# Fitting a nanobody to a phage tail protein

The surface this nanobody covers on its target, a phage tail protein, is built mostly from beta strands. Hydrophobic side chains lie among small polar ones and a few acids, and the backbone offers hydrogen bonding partners of its own.

Target sequence: MQDIIFNWIRGDDEAETLVFTEENGEPLDFTGSRFDCDIVPFGSTSEKIHLSTDNQGILISGNEVSLIIAHEQTENVTWKEARFDLQQTTPDGKIKTWCNGKVRLQHDITRRV

Starting nanobody: EVQVVESGGGLVQPGGSLRLSCAASGFPAGSFIATLAWYRQAPGNQHERVAIIVVLDYTLYPDSVKGRFTISRDNAKNTGYLQMNSLKSEDTAVYYCARGGPRPRGVSLEYYWGQGTQVTVSS

The predicted pose of the binder on its target:
């Protein structure tokens, strides 16, 4: 499984789409599943960001999973790097981690406050 | 081979409108435009994302174009669009379409880019 690296700017609204296929090239179908993604800074868990299908931080269509980051979630953080994984819970309760990676967060120069 | 081609640019007066198109070919049959973004670059500037659409038609726009630009897609035609209304001189740039697409395996975070289409807003 490939390591994923997101390069974001602190305080920006961001969206990313991950597309998943089987090794035989067939597209997967995530209909009915819940997804969760914790973005956990290196060296601190107090500033973690939780995205899920329940809080609209994750949107699913077929084999595509979009992560949605609102600017408020990063605008006041102090970290520059975080790790994450993306975890599925199937309708029957089985758990699978599909990918992991890092977020590299460029600190913005212009501040709104 | 996958190709992405932008069209619809041109010269327009301030306050005018243009509709850009992003045509794609070489994707497998039945492919969808899951993610589409529009970027622009004026001379001397970095690329700026002016619109993105992701799954379930969730869209984001920067404040500089919000309310004036609308991104959309037509998966039956494998084509994306950017409707630009109330154009201003600062919208003058080369506009690029970036389209996500299926990968043969694993997980993908890759866009296919076109060569760009020039938009000039001038009186």

Residues are numbered sequentially along each chain, not by an antibody scheme. At the start, the binder's CDR2 loop lies against target Leu59, Ile60, Ser61, Ser66 and Ile68. CDR3 follows the target stretch from Leu18 to Thr21 and reaches Ile4 and Phe6. CDR1 meets target Thr17 and Glu64, while the binder's framework Arg49 forms a salt bridge with target Glu14.

All structures and binding outcomes here are computed predictions, not measurements. Each variant makes one or more swaps in the reference, meaning the best binder so far, and is compared with it.

1. Against the reference, L56F is predicted to make a poorer binder. Leu56 in CDR2 rests on target Leu59, a pairing of two aliphatic side chains. Phenylalanine is hydrophobic too, but its broad, rigid ring may fit less well. The variant has no reliable pose, so its contacts are unknown.

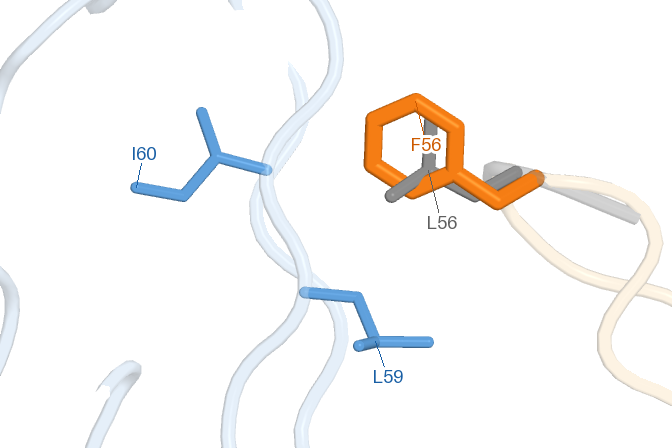
L56F near target Leu59 and Ile60, with the old side chain in gray, the new one in orange and target residues in blue. Dashes in these pictures mark polar contacts in a single prediction; the text follows the consensus of the predictions, so the two can differ.

2. When V55I/L56G/V107P is introduced, the modelled complex is far weaker. In the reference, binder Val55 and Leu56 share target Leu59, and binder Val107 sits against target Ile4, Leu18 and Phe20. Extra bulk at 55 or the missing side chain at 56 could disturb CDR2, but with an uncertain pose and three simultaneous swaps, none can be singled out.

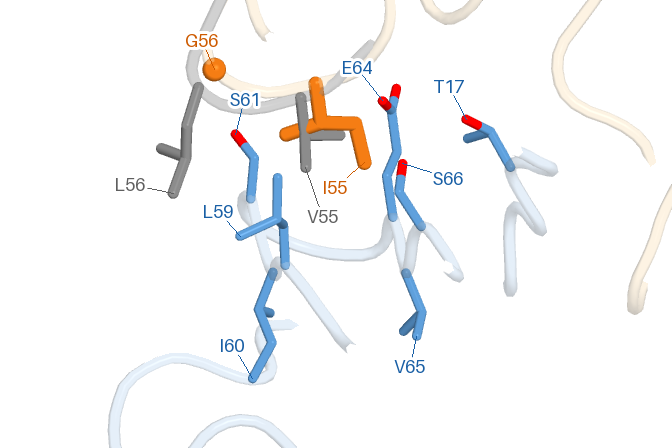
V55I and L56G beside target Leu59, Ile60, Ser61 and Ser66.

3. V55K is expected to bind much more loosely than the reference. Binder Val55 nestles against target Leu59, Ile60 and Ser61. The lysine variant cannot be placed with confidence, but a long, charged side chain probably struggles in a space that accommodates a compact, nonpolar one.

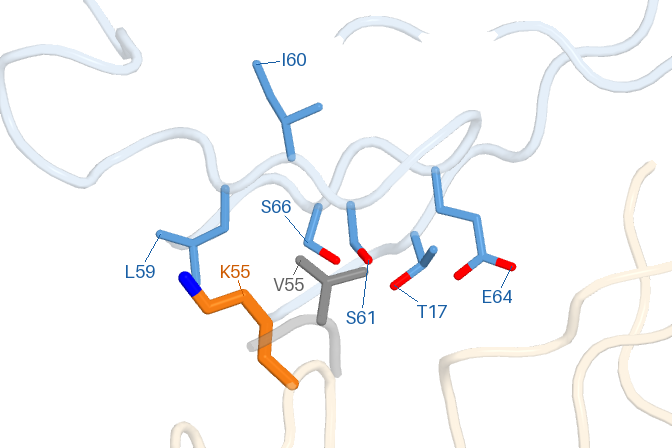
V55K laid onto the reference pose, near target Leu59, Ser61 and Glu64.

4. The computed effect of Y58E/G106N/L109M is a less stable complex. Binder Tyr58 covers target Leu59 and Ile68, binder Gly106 hydrogen bonds through its backbone to target Thr21, and binder Leu109 touches target Phe6 and Leu18. Putting an acid against hydrophobic residues is one plausible cost, though the swaps are not separated and the new contacts are uncertain.

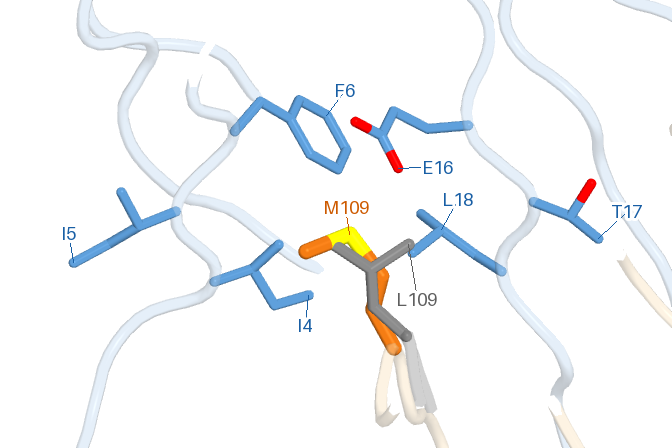
L109M with target Ile4, Phe6 and Leu18.

5. Compared with the reference, V54H is predicted to give a much poorer binder. Val54 in CDR2 lies against target Ser66. No dependable pose emerges for histidine, whose larger, polar ring may keep the loop from settling close to the strand. The starting design remains the reference.

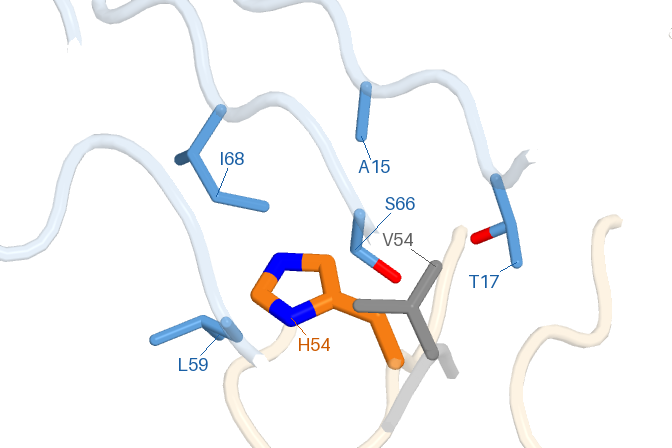
V54H among target Ala15, Thr17, Ser66 and Ile68.

6. With R105G/S108L/L109V in CDR3, the predicted complex is tighter. Binder Leu108 now packs against target Leu18, previously a partner of binder Leu109, and the new Val109 meets target Val19. Backbone hydrogen bonds from binder 105 and 106 to target Thr21, and from 108 to target Val19, drop away, as does binder Arg49's bond to target Asp13. Rearranged hydrophobic packing may outweigh those losses, although the credit belongs to the set. All three swaps carry forward.

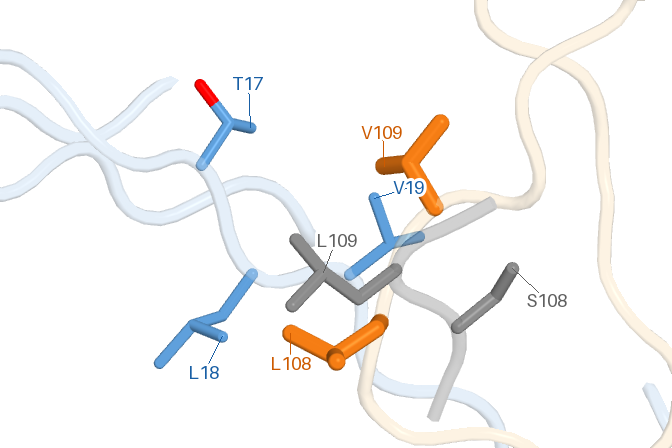
S108L and L109V by target Thr17, Leu18 and Val19, with the old binder laid onto the new pose.

7. L60H likely loosens binding relative to the new reference, according to the prediction. Binder Leu60 lies across target Asp13, Glu14 and Ala15. Histidine might seem a good neighbor for acids, but it is mostly uncharged at neutral pH and may cover their nonpolar portions less well. Its placement is unresolved.

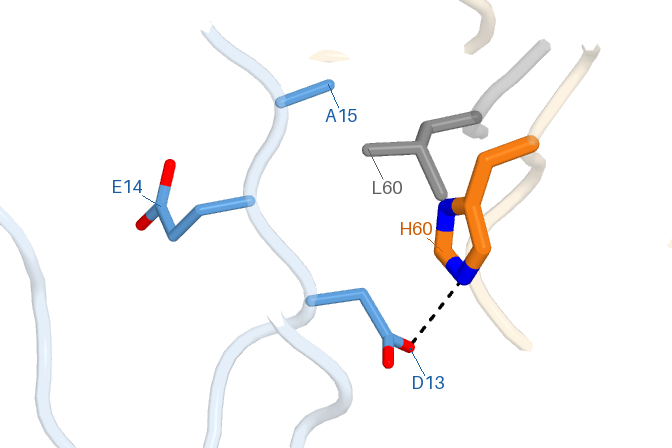
L60H next to target Asp13, Glu14 and Ala15.

8. The modelled outcome of I52P/L60A/G105E is a strongly destabilized complex. Binder Ile52 only grazes target Ala15, and binder Gly105 only brushes target Gln2 and Thr21. Alanine removes most of binder Leu60's packing surface, while proline at 52 could distort the approach to CDR2. Without a trustworthy pose or separate swaps, the cause stays open.

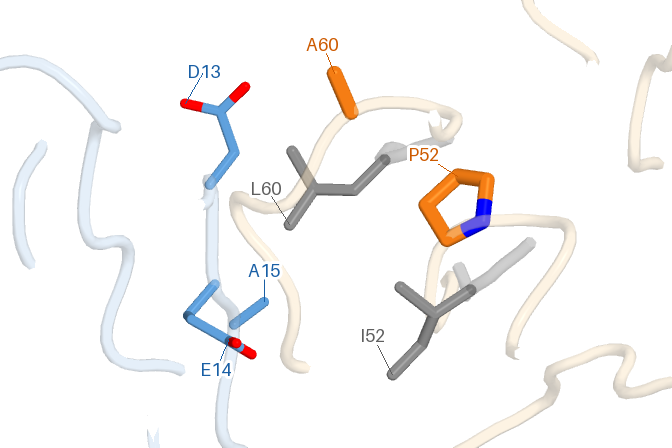
I52P and L60A laid onto the reference pose, near target Asp13, Glu14 and Ala15.

9. Against the reference, F32R is predicted to make a better binder. Phe32 in CDR1 hardly reaches target Glu64, whereas arginine forms a salt bridge with it, so charge pairing is the likely benefit. Elsewhere, binder Arg49 regains its bond to the target Asp13 backbone, binder Val55 picks up target Ile60, and binder Thr35 trades its hydrogen bond with target Thr17 for packing. F32R joins the reference.

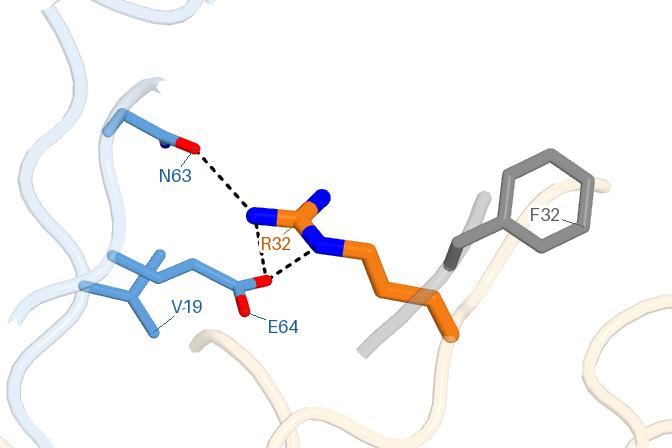
F32R with target Val19, Asn63 and Glu64.

10. When V107I is introduced, computed binding is about the same. Binder Val107 touches target Phe20 and makes a backbone hydrogen bond with target Val19. Isoleucine keeps both and extends to target Ile4 and Cys99. The contacts do not explain why this extra packing brings no clear gain, and valine stays.

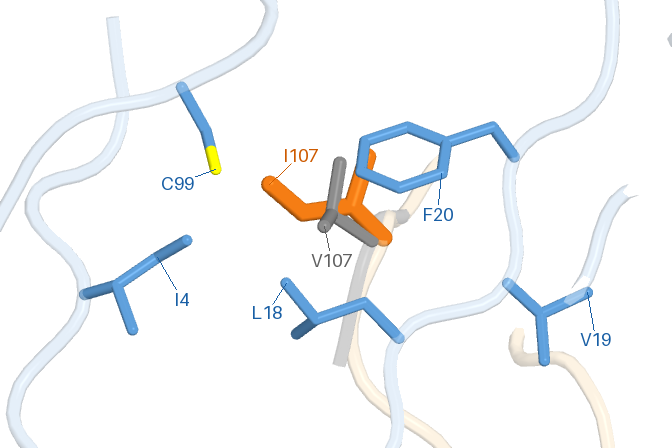
V107I among target Ile4, Val19, Phe20 and Cys99.

11. P102W is expected to bind on par with the reference. Pro102 in CDR3 leans on target Val19, and tryptophan adds target Thr21. Binder Ala34, Arg103 and Pro104 also gain contacts, with target Glu64, Thr21 and Gly25 respectively. The site seems to have room for a large ring without rewarding it, and the swap is not kept.

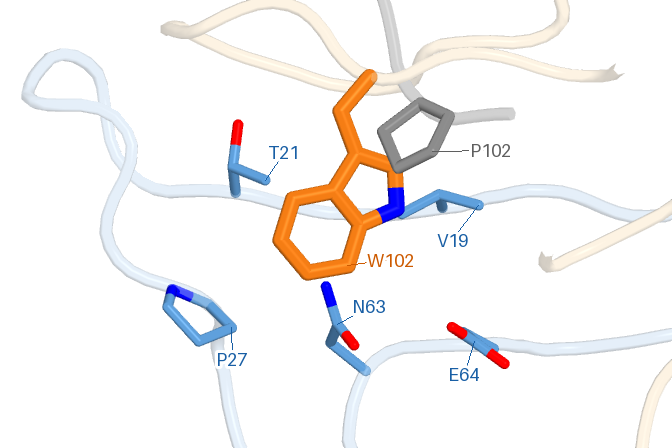
P102W near target Val19, Thr21 and Pro27.

12. The predicted effect of V54Q is a far less stable complex. In the current reference, binder Val54 fits against target Ala15 and Ser66, both small residues. The glutamine variant has no convincing pose. Together with V54H, this suggests a close fit with little tolerance for larger, polar side chains.

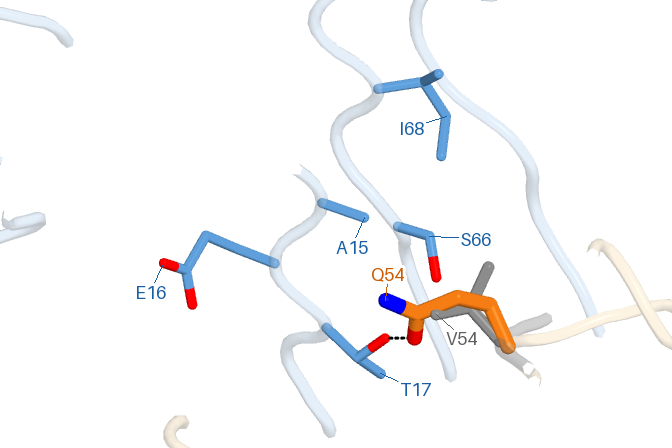
V54Q beside target Ala15, Thr17 and Ser66.

13. Relative to the reference, L108I is predicted to leave binding essentially unchanged. Binder Leu108 now rests on target Ile4, while isoleucine favors target Leu18. Binder Val107 gains contact with target Gln2, but binder Pro102 loses target Val19. These and other shifts may roughly cancel, and leucine is retained.

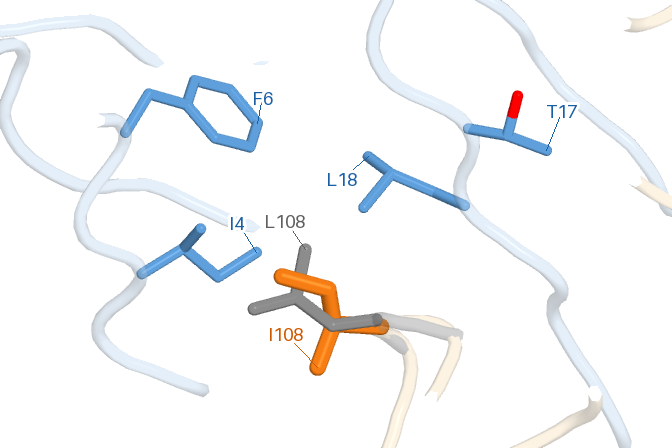
L108I with target Ile4, Phe6 and Leu18.

14. With G106L in place, the modelled complex is about as tight as before. Binder Gly106 only skims target Val19 and Thr21. Leucine reaches target Gln2, which also gains a hydrogen bond to the binder's Val107 backbone. Packing against a polar loop residue may offer little, and the reference keeps glycine.

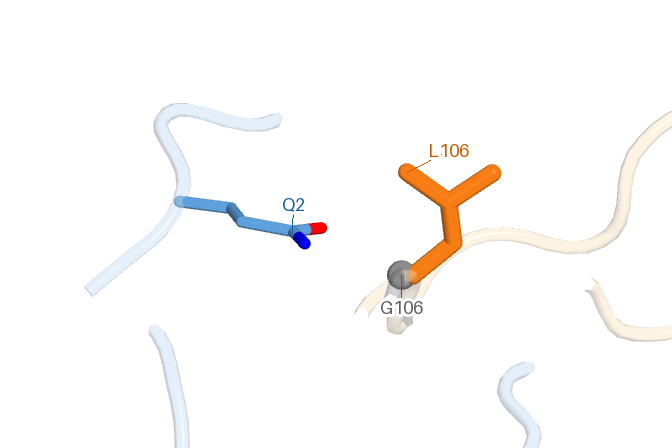
G106L alongside target Gln2.

15. V55Q is expected to bind far more loosely than the reference. Binder Val55 is surrounded by target Leu59, Ile60, Ser61, Glu64, Val65 and Ser66. Glutamine hydrogen bonds to target Ser66 and the backbones of Leu59 and Glu64, but loses the packing against Ile60 and Val65. The new bonds probably fail to repay the cost of stripping water from an amide and giving up valine's snug fit.

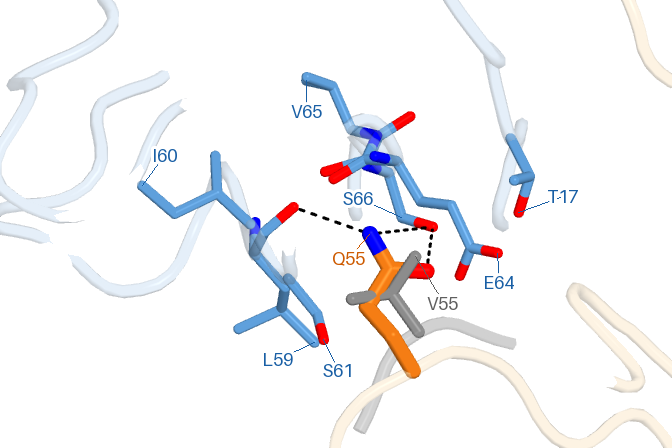
V55Q amid target Leu59, Ile60, Ser61, Glu64, Val65 and Ser66.

16. The computed outcome of V107P is a more stable complex. Proline preserves the backbone hydrogen bond with target Val19 and the contact with Phe20, while adding target Gln2, Ile4 and Leu18. Since isoleucine also adds contacts without helping, proline's advantage may lie in its shape or in stiffening CDR3. The swap is kept. Its presence in variant 2, on an earlier background, shows that a poor combination need not rule out each member.

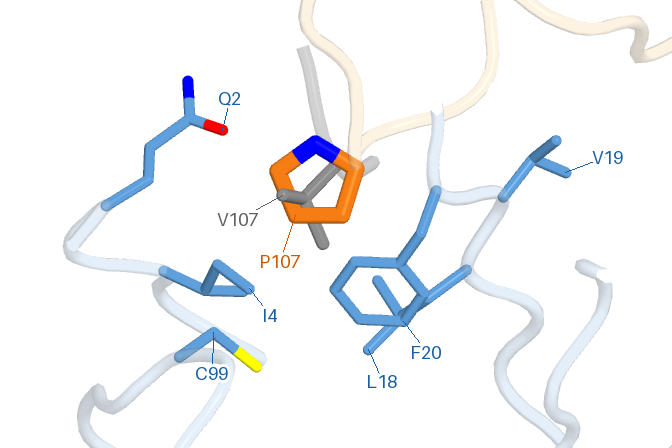
V107P with target Gln2, Ile4, Leu18, Val19 and Phe20.

17. Against this reference, V55R/G105T/L108A is predicted to make a much poorer binder. Arginine replaces the enclosed binder Val55, threonine replaces a glycine that scarcely meets target Gln2, and alanine trims the leucine lying on target Ile4. The new pose is unreliable. The lysine and glutamine results make position 55 the leading suspect, although this variant does not isolate it.

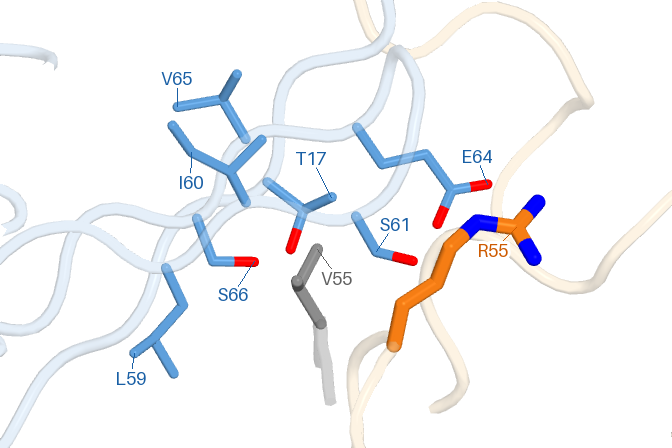
V55R laid onto the reference pose, near target Leu59, Ser61, Glu64 and Ser66.

The best design overall is variant 16, which carries F32R/R105G/V107P/S108L/L109V and is predicted to bind far better than the start, with a confidently modelled interface.

Final nanobody: EVQVVESGGGLVQPGGSLRLSCAASGFPAGSRIATLAWYRQAPGNQHERVAIIVVLDYTLYPDSVKGRFTISRDNAKNTGYLQMNSLKSEDTAVYYCARGGPRPGGPLVEYYWGQGTQVTVSS

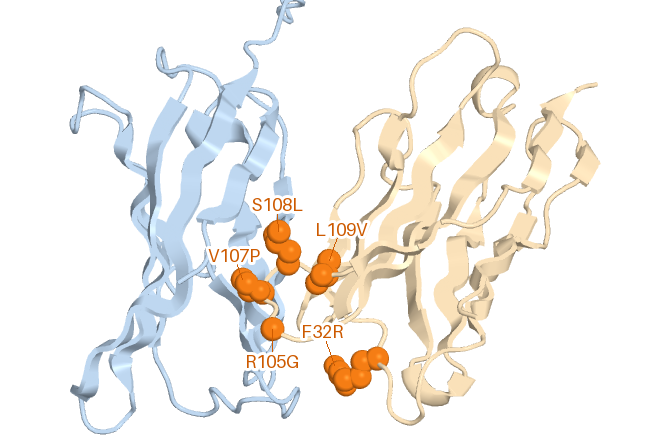
The whole final complex, with the target in pale blue, the binder in pale orange and side chains that differ from the start as orange spheres.

For this target, the predictions favor compact hydrophobic side chains in CDR2. Binder Val54 fits against target Ala15 and Ser66, and binder Val55 fills the site lined by target Leu59 to Ser61 and Glu64 to Ser66. Around them, binder Leu56 and Tyr58 cover target Leu59, and binder Leu60 covers target Asp13 to Ala15. Positive charge suits places where it can reach an acid, with binder Arg32 meeting target Glu64 and binder Arg49 meeting target Glu14.

In CDR3, they favor proline at 107, packed against target Ile4, Leu18 and Phe20 with its backbone bonded to Val19, along with binder Gly105, Leu108 and Val109 as a group. Extra bulk at binder 102 or 106 is tolerated but earns no clear gain. The swaps to avoid are phenylalanine at 56, histidine at 60 and, above all, larger polar or charged side chains at 54 and 55, even when they offer new hydrogen bonds.